Mutating a minibinder against an Hpt domain-containing protein

The target is an Hpt domain-containing protein from Pseudomonadota.

Target sequence: MTREVIALFRTDAVLRLDAIGEAIRSDDAQALSWASHALVGAAGNVGAVAMQSVGMALETHAKTGVVPVNATQQLERLRGYWEKTRAVLDNWL

Starting binder: MSSLLDELLELLDDFEKQGYYFIFIKMLKKEIREIMAEDDDDEDDEIRRLVEELIEALRESKRNNNYANEEIYDLIVDLILAIQEYRRRRR

In silico complex, binder last:
């Protein structure tokens, strides 16, 4: 069970981070809201609290109809957390 | 360092019962138990620093009833990585 959850998260996290990046580049608040929401769900399943936290902030902002001015900075934070998290998960498997 | 690691394990148990950090606490506890089982007093400065920081962060989190925060997550992940690297260098 734990290995299966980890494998799913590794795939989902990459997909959702890419979607967040695409949404920011396209200035697409709805896409950002949906991608951020998906990331929050995936991170919550494994307990990746920092990724959940940043994703929730992005989702909350995007729901107001705008891509936040700090969205690129927040994505950089997510990618930093993801890099460390992925290293942990890769060594675990 | 052994007494520090025992204290950290107790704190991690408390947070695990609350359901926070889920698989990352499981991973960290496993890594801690493995370095304790090696019966080696060869301490890494980075590991000691991270253990001390994490203990203090967990204590403060409990006092403030604020169990989910980015600093604790970052310390947990950093400590797992530091232990994994330490063990890899020794093997």
């Amino acid at each position: 069970m734990t290995r299966e959850v980890i494998a799913l998260f590794r795939t989902d996290a990459v997909l959702r981070l890419d979607a967040i990046g695409e949404a920011i580049r396209s200035d697409d608040a709805q896409a950002l809201s949906w991608a951020s929401h998906a990331l929050v769900g995936a991170a919550g399943n494994v307990g990746a609290v920092a990724m959940q936290s940043v994703g929730m902030a992005l989702e909350t902002h995007a729901k107001t109809g705008v891509v936040p001015v700090n969205a690129t900075q927040q994505l950089e934070r997510l990618r930093g957390y993801w890099e460390k998290t992925r290293a942990v998960l890769d060594n675990w498997l | 360092m052994s007494s520090l690691l025992d204290e950290l394990l107790e704190l991690l148990d408390d947070f695990e019962k609350q359901g926070y950090y889920f698989i990352f606490i499981k991973m960290l506890k496993k890594e801690i138990r493995e370095i304790m089982a090696e019966d080696d007093d060869d301490e890494d400065d980075e590991i000691r620093r991270l253990v001390e920081e994490l203990i203090e962060a967990l204590r403060e989190s409990k006092r403030n009833n604020n169990y989910a925060n980015e600093e604790i997550y970052d310390l947990i992940v950093d400590l797992i990585l530091a232990i994994q690297e330490y063990r890899r260098r020794r093997r």

All structures and outcomes here are computed predictions, untested by experiment.

1. In terms of predicted binding, K30F with N69I is a large step backward from the starting design. The new ring lies against target W92, as the lysine did, and I69 rests on target V49, which the asparagine only grazed. Elsewhere, binder F22 and F24 lose contact with target V46, and binder E70 stops packing against target S53. These losses may outweigh the added hydrophobic surface. Both mutations are discarded.

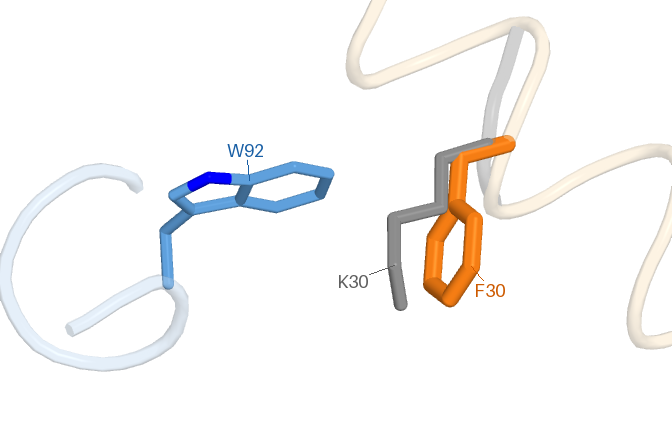
K30F beside target W92, with the old side chain gray, the new one orange and target residues blue. These views use one predicted model apiece and draw its polar contacts as dashes; a bond that most other predictions lack is treated as absent in the text.

2. F22N, F24L and Y73A make what is probably a much worse binder, according to the prediction. Beforehand, F22 touches target V46, F24 covers target V46, G47, A48, T85 and L89, and Y73 lies along target A48, V49 and A50 while hydrogen bonding to T85. With all three rings removed, the binder cannot be placed reliably, and the trial cannot tell which loss matters.

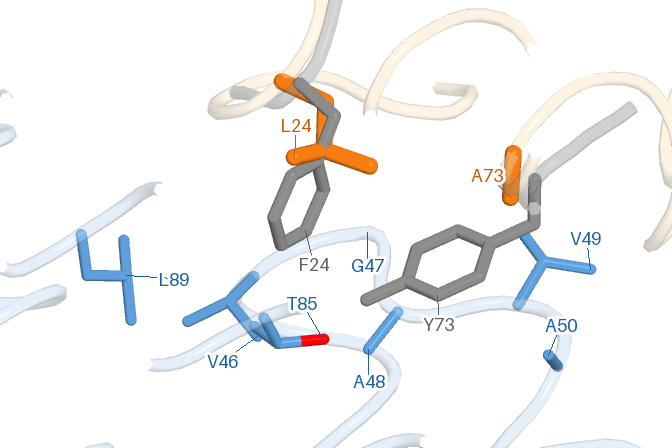
F24L and Y73A with target V46 to A50, T85 and L89.

3. I23L and D74A, applied to the starting design, are predicted to yield a tighter binder. L23 keeps the isoleucine's contacts with target I6 and V46, including a hydrogen bond between its backbone and that of V46. A74 gives up a salt bridge to target K84 and most of its contact with target Y81. The contacts do not explain the gain, though both new residues generally suit helices better than those they replace. Both are carried forward.

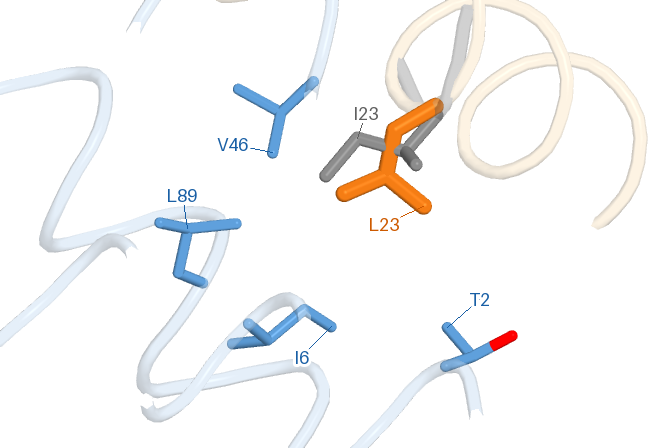
I23L with target T2, I6, V46 and L89.

4. For modelled binding, F24K with A68F is a major setback from the best design so far. F24 sits against target V46, G47, A48, T85, V88 and L89, whereas A68 only brushes target V49. The variant has no dependable modelled complex. A likely cause is the cost of putting a charged lysine on a largely nonpolar patch, although the bulk added at position 68 could contribute.

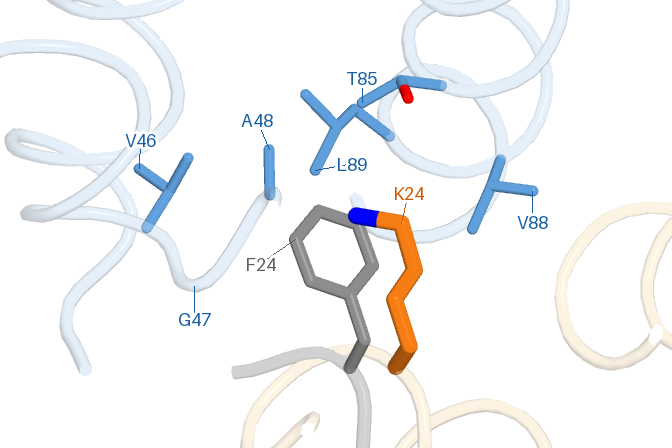
F24K with target V46, G47, A48, T85, V88 and L89.

5. N69Y with E70Y is expected to be a far worse binder. N69 scarcely reaches target V49, but E70 hydrogen bonds to target S53 and Y81 and forms a salt bridge with target R77. Tyrosine is larger than glutamate and lacks its charge, so it probably cannot sustain this network. Where the variant would sit is uncertain.

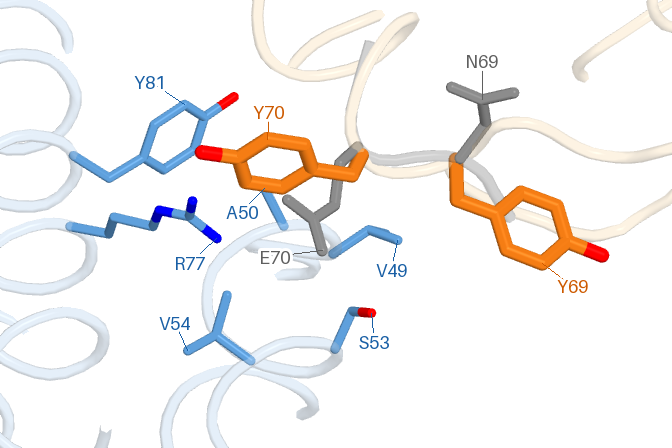
E70Y and N69Y with target V49, S53, R77 and Y81.

6. Applying L23T and M27L yields a much looser binder in the prediction. T23 hydrogen bonds to the backbone of target V46 but lacks the leucine's packing against target I6 and V46. L27 still touches target W92 but no longer reaches L89. Binder F22 gains a contact with target G47, while binder K30 loses target W92. Thinner hydrophobic cover from the binder's second helix plausibly explains the decline.

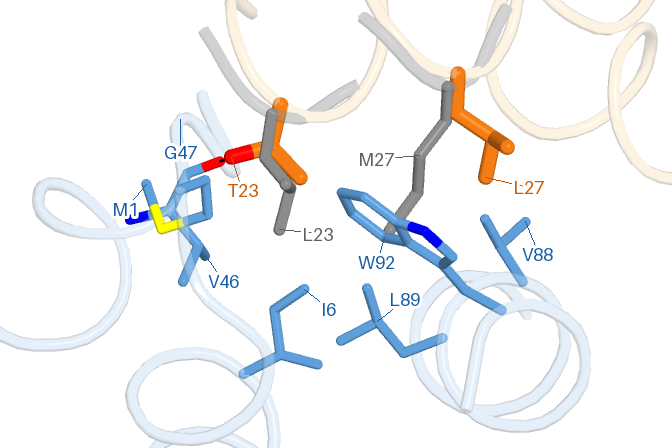
L23T and M27L with target I6, V46, L89 and W92.

7. In terms of predicted binding, D78E with L81F is neither a gain nor a loss. E78 preserves the salt bridge to target K84, and F81 keeps the leucine's contacts with target A87 and V88, though not K84. Binder E31 now touches target W92 and binder Q84 hydrogen bonds to the backbone of target V88, but binder F24 loses target L89. The changes appear to cancel, and neither mutation is kept.

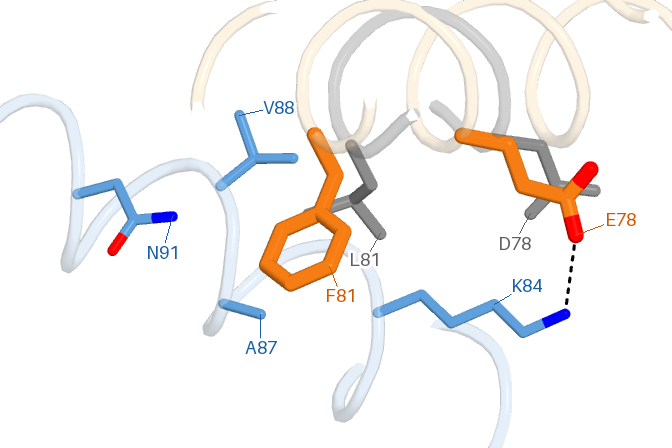
L81F and D78E with target K84, A87, V88 and N91.

8. F22N with Y73A is predicted to be a better binder. N22 stays against target V46 and adds a hydrogen bond to the backbone of target N45, which a phenylalanine side chain cannot make. A73 retains target V49 and A50 while giving up A48 and the hydrogen bond to T85. Both mutations are kept, with the credit undivided. Since both also appear in trial 2, F24L becomes the likely cause of that loss, although the backgrounds differ.

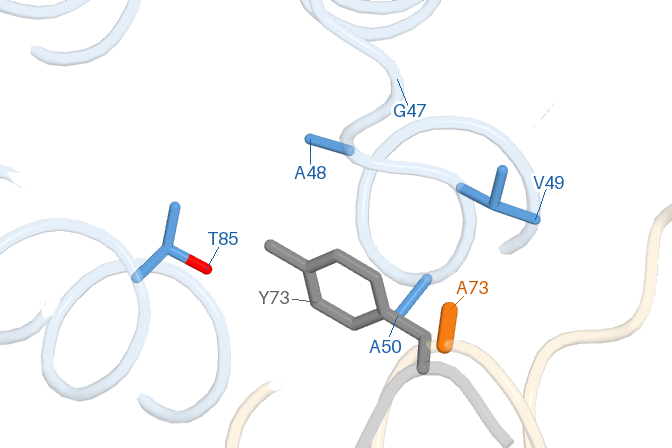
Y73A with target G47, A48, V49, A50 and T85.

9. F24L and V77L, applied to this new design, yield a far looser modelled binder. L24 only skims the patch that phenylalanine covered, and binder N22 and L23 lose their hydrogen bonds to the target backbone. Position 77 trades its contact with target K84 for T85. Leucine is hydrophobic, but it seems too small to replace the broad ring at position 24, in agreement with trial 2.

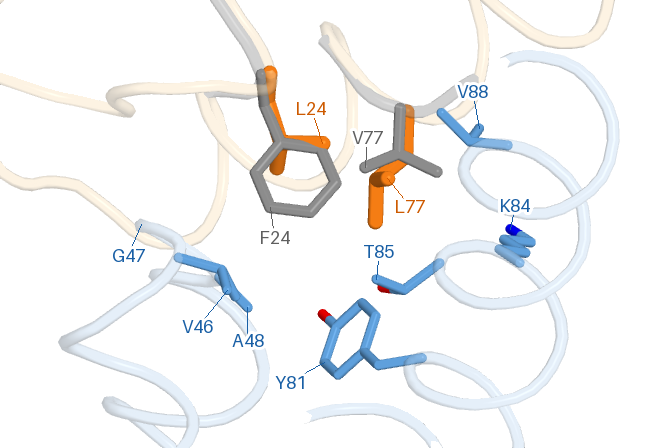
F24L and V77L with target V46, G47, A48, K84, T85 and V88.

10. For predicted binding, the combination of V77L, Q84I and R91Q is an improvement over the best design so far. L77 keeps target K84 and also reaches V88. I84 still lies against target N91 but cannot hydrogen bond to it, and binder position 91 has no lasting contact before or after. Binder L23, M27 and A74 gain packing against target T2, V88 and Y81, respectively, while L23 loses its backbone bond to target V46 and binder E70 leaves target A50. Broader nonpolar contact may explain the gain, but no one mutation can claim it. All three are carried forward, and the tolerance of V77L here points again to F24L in trial 9.

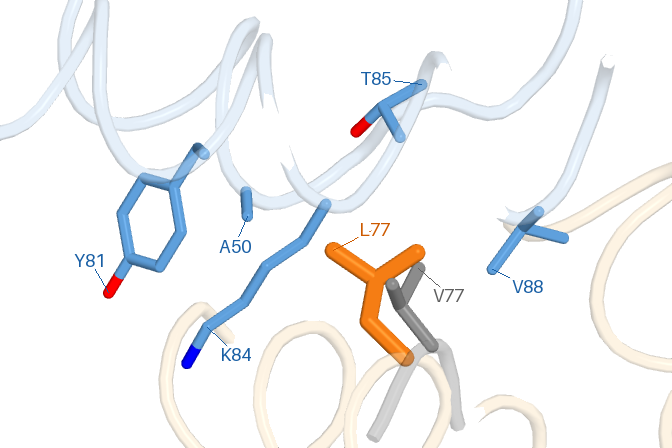
V77L with target A50, Y81, K84, T85 and V88.

11. Y21A, N22S and F24A give what is computed to be a much worse binder. A21 loses the tyrosine's contact with target V49, S22 lacks the hydrogen bond to target N45, and A24 makes no consistent contact at all. Farther away, binder E70 loses its bond to target S53, and binder L23 and L77 lose target T2 and K84. Emptying the F24 site probably matters, but all three side chains shrink together.

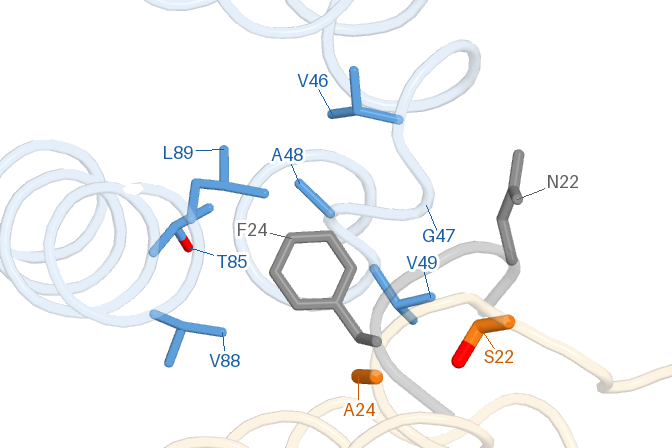
F24A and N22S with target V46 to V49, T85, V88 and L89.

12. Introducing E70K and L81Y is predicted to loosen binding greatly. E70K puts a positive charge where glutamate paired with target R77, so repulsion is a reasonable inference. L81Y places a larger, more polar side chain where leucine met target K84, A87 and V88. No trustworthy arrangement emerges for the complex. Because binder position 81 accepts a ring in trial 7, the charge reversal is the stronger suspect.

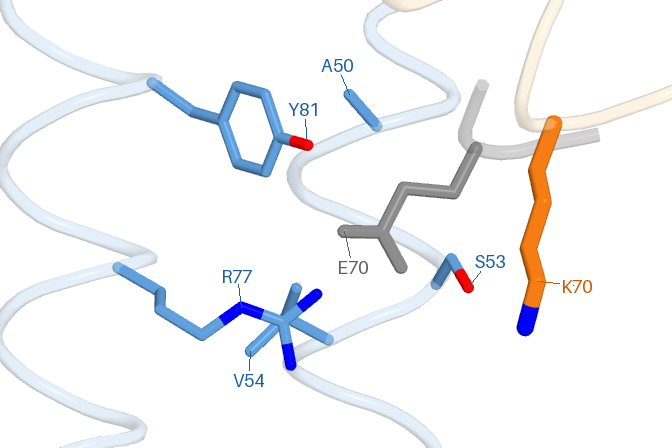
E70K with target A50, S53, V54, R77 and Y81.

13. In terms of expected binding, Y20S with A73V is a long step backward. Y20 only grazes target G47 and V49, while A73 sits against target V49 and A50. The variant cannot be positioned with confidence, and the old contacts do not explain why. Size alone is an unlikely reason, since position 73 earlier holds tyrosine. Valine's branching near the backbone may suit this helix poorly, or Y20 may support the binder's loop.

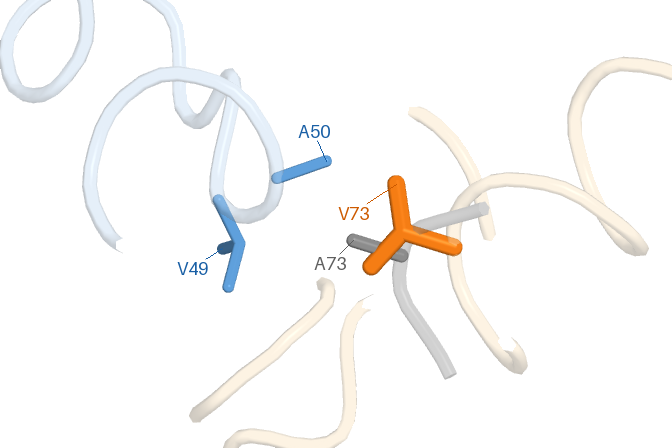
A73V with target V49 and A50.

14. N22T with L77I is, by prediction, a far worse binder. T22 loses the hydrogen bond to target N45 and hardly reaches V46. I77 touches target K84 and V88 just as leucine did. Binder L23 and A74 lose target T2 and Y81, although binder E70 regains target A50. Both mutations look conservative, but threonine may lack the reach of the asparagine amide, and isoleucine's branching may alter how the helix sits.

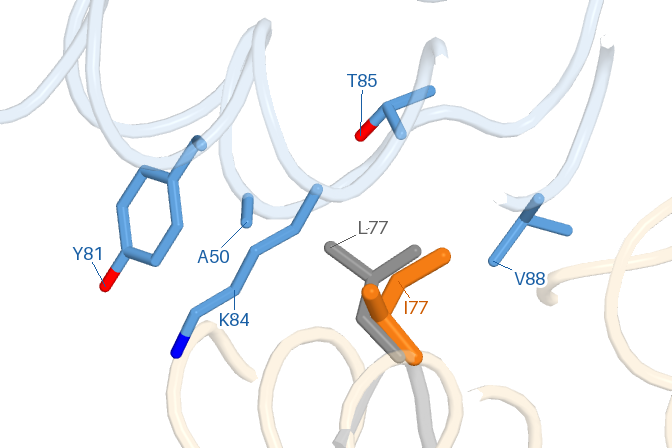
L77I with target A50, Y81, K84, T85 and V88.

15. Y21M, E70Q and L81I together yield a much looser predicted binder. They remove the ring lying on target V49, neutralize the partner of target R77, and reshape the side chain against target K84, A87 and V88. Glutamine can hydrogen bond but cannot form a salt bridge, so the result fits a need for negative charge at position 70. With three mutations and no reliable structure of the complex, that reading is tentative.

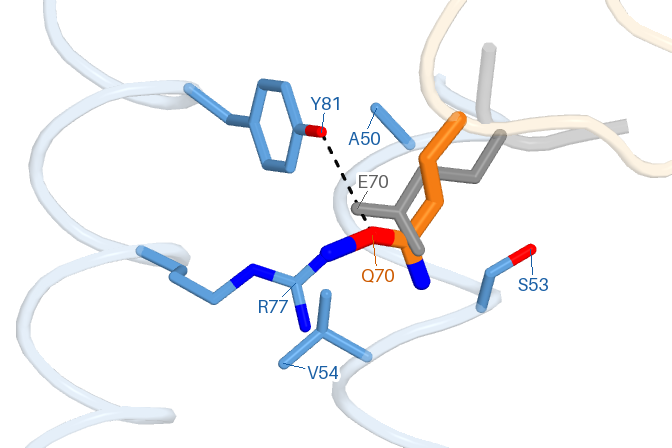
E70Q with target A50, S53, V54, R77 and Y81.

16. For computed binding, L23M, F24N and E70P fall far behind the best design so far. Methionine might preserve the leucine's contacts with target T2 and I6, but asparagine brings a small polar group to the nonpolar F24 site. Proline removes the bonds to target S53, R77 and Y81 and constrains the backbone. Either of the last two changes could explain why the binder finds no convincing position.

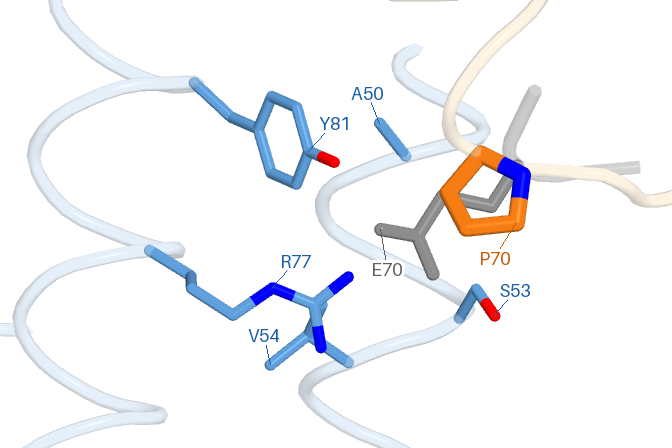
E70P with target A50, S53, V54, R77 and Y81.

17. F24S, A74N and I80Q are expected to make a much worse binder. S24 hydrogen bonds to the backbone of target G47, N74 keeps target Y81 and bonds to K84, and Q80 still touches target V88. Yet the binder shifts, with N22 losing target N45 and V46, and L23 trading target T2 for V46. The new hydrogen bonds apparently cannot repay the loss of the ring's extensive packing.

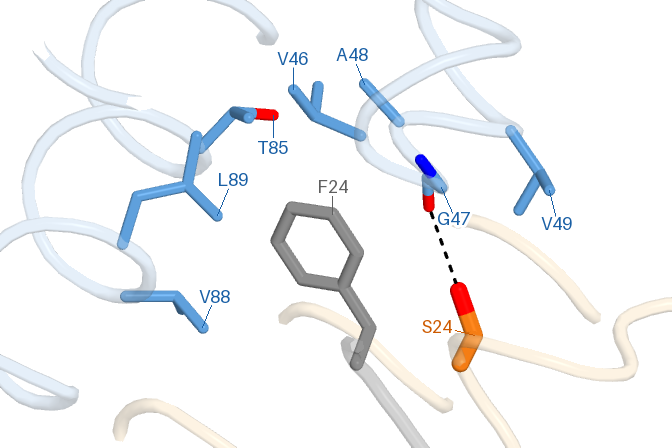
F24S with target V46 to V49, T85, V88 and L89.

18. Y20I, Y21I and F24L, applied together, are predicted to weaken binding sharply. Aliphatic side chains replace the tyrosines near target V49 and the phenylalanine spanning target V46 and L89, and the resulting complex is too uncertain to read. The loss matches every other trial containing F24L, although the two loop mutations may add to it.

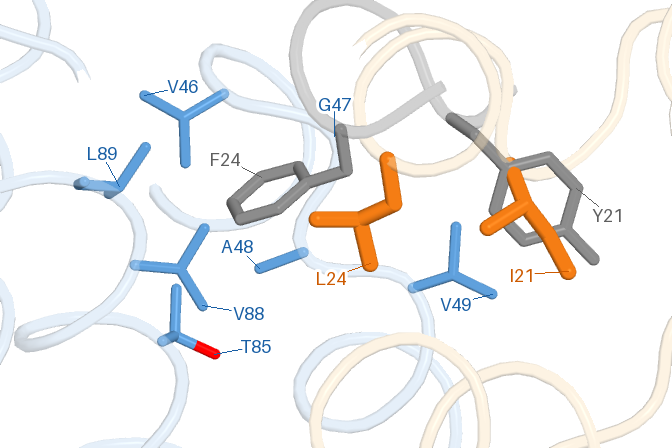
F24L and Y21I with target V46 to V49, T85, V88 and L89.

19. In terms of modelled binding, L77Q with I80A and L81T is a large step backward. All three original side chains meet target V88, with L77 and L81 also touching target K84, and L81 reaching target A87. Making them smaller or polar probably strips the binder's fourth helix of its hydrophobic face, though there is no secure placement from which to read new contacts.

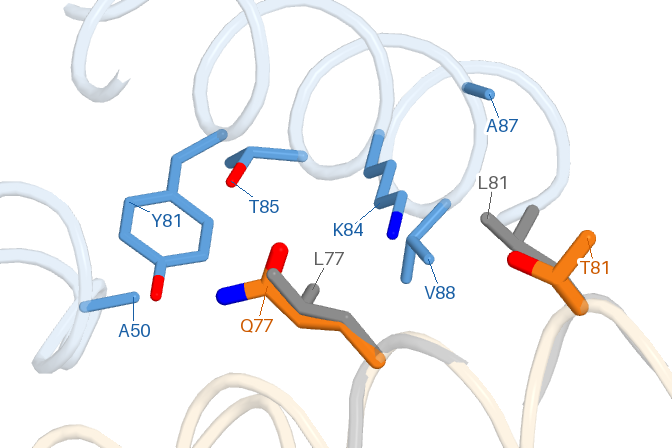
L77Q and L81T, laid onto the earlier design's pose, with target K84, T85, A87 and V88.

The best design overall comes from trial 10. It carries F22N, I23L, Y73A, D74A, V77L, Q84I and R91Q, has a confidently modelled interface, and is predicted to bind far better than the starting design.

Final binder: MSSLLDELLELLDDFEKQGYYNLFIKMLKKEIREIMAEDDDDEDDEIRRLVEELIEALRESKRNNNYANEEIAALILDLILAIIEYRRRRQ

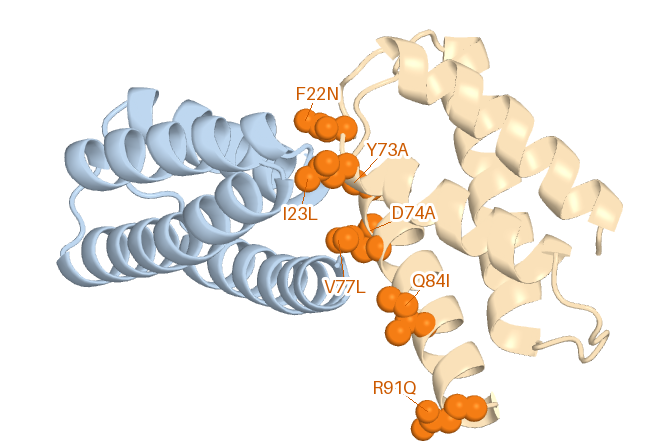
The final complex, with the target pale blue, the binder pale orange and side chains that differ from the start as orange spheres.

Against this target, the predictions favor phenylalanine at binder position 24, bridging the target's V46 to A48 stretch and its T85, V88 and L89. They also favor glutamate at position 70, facing target S53, R77 and Y81. Every variant that replaces either residue fares far worse, though always alongside other mutations.

Around these two, the favored binder has Y21 on target V49, an asparagine at 22 bonding to the backbone of target N45, and hydrophobic L23 and M27 covering target T2, I6, V88 and W92. Its fourth helix has small alanines at 73 and 74, nonpolar L77, I80 and L81 around target V88, I84 against target N91, and an acidic residue at 78 paired with target K84. Glutamate at 78 with phenylalanine at 81 is tolerated.

The predictions argue against smaller or polar residues at binder position 24, loss of the negative charge at 70, and a polar face opposite target V88. They also suggest caution with side chains branched near the backbone at 22, 23, 73 and 77, and with hydrogen bonds gained at the expense of hydrophobic packing.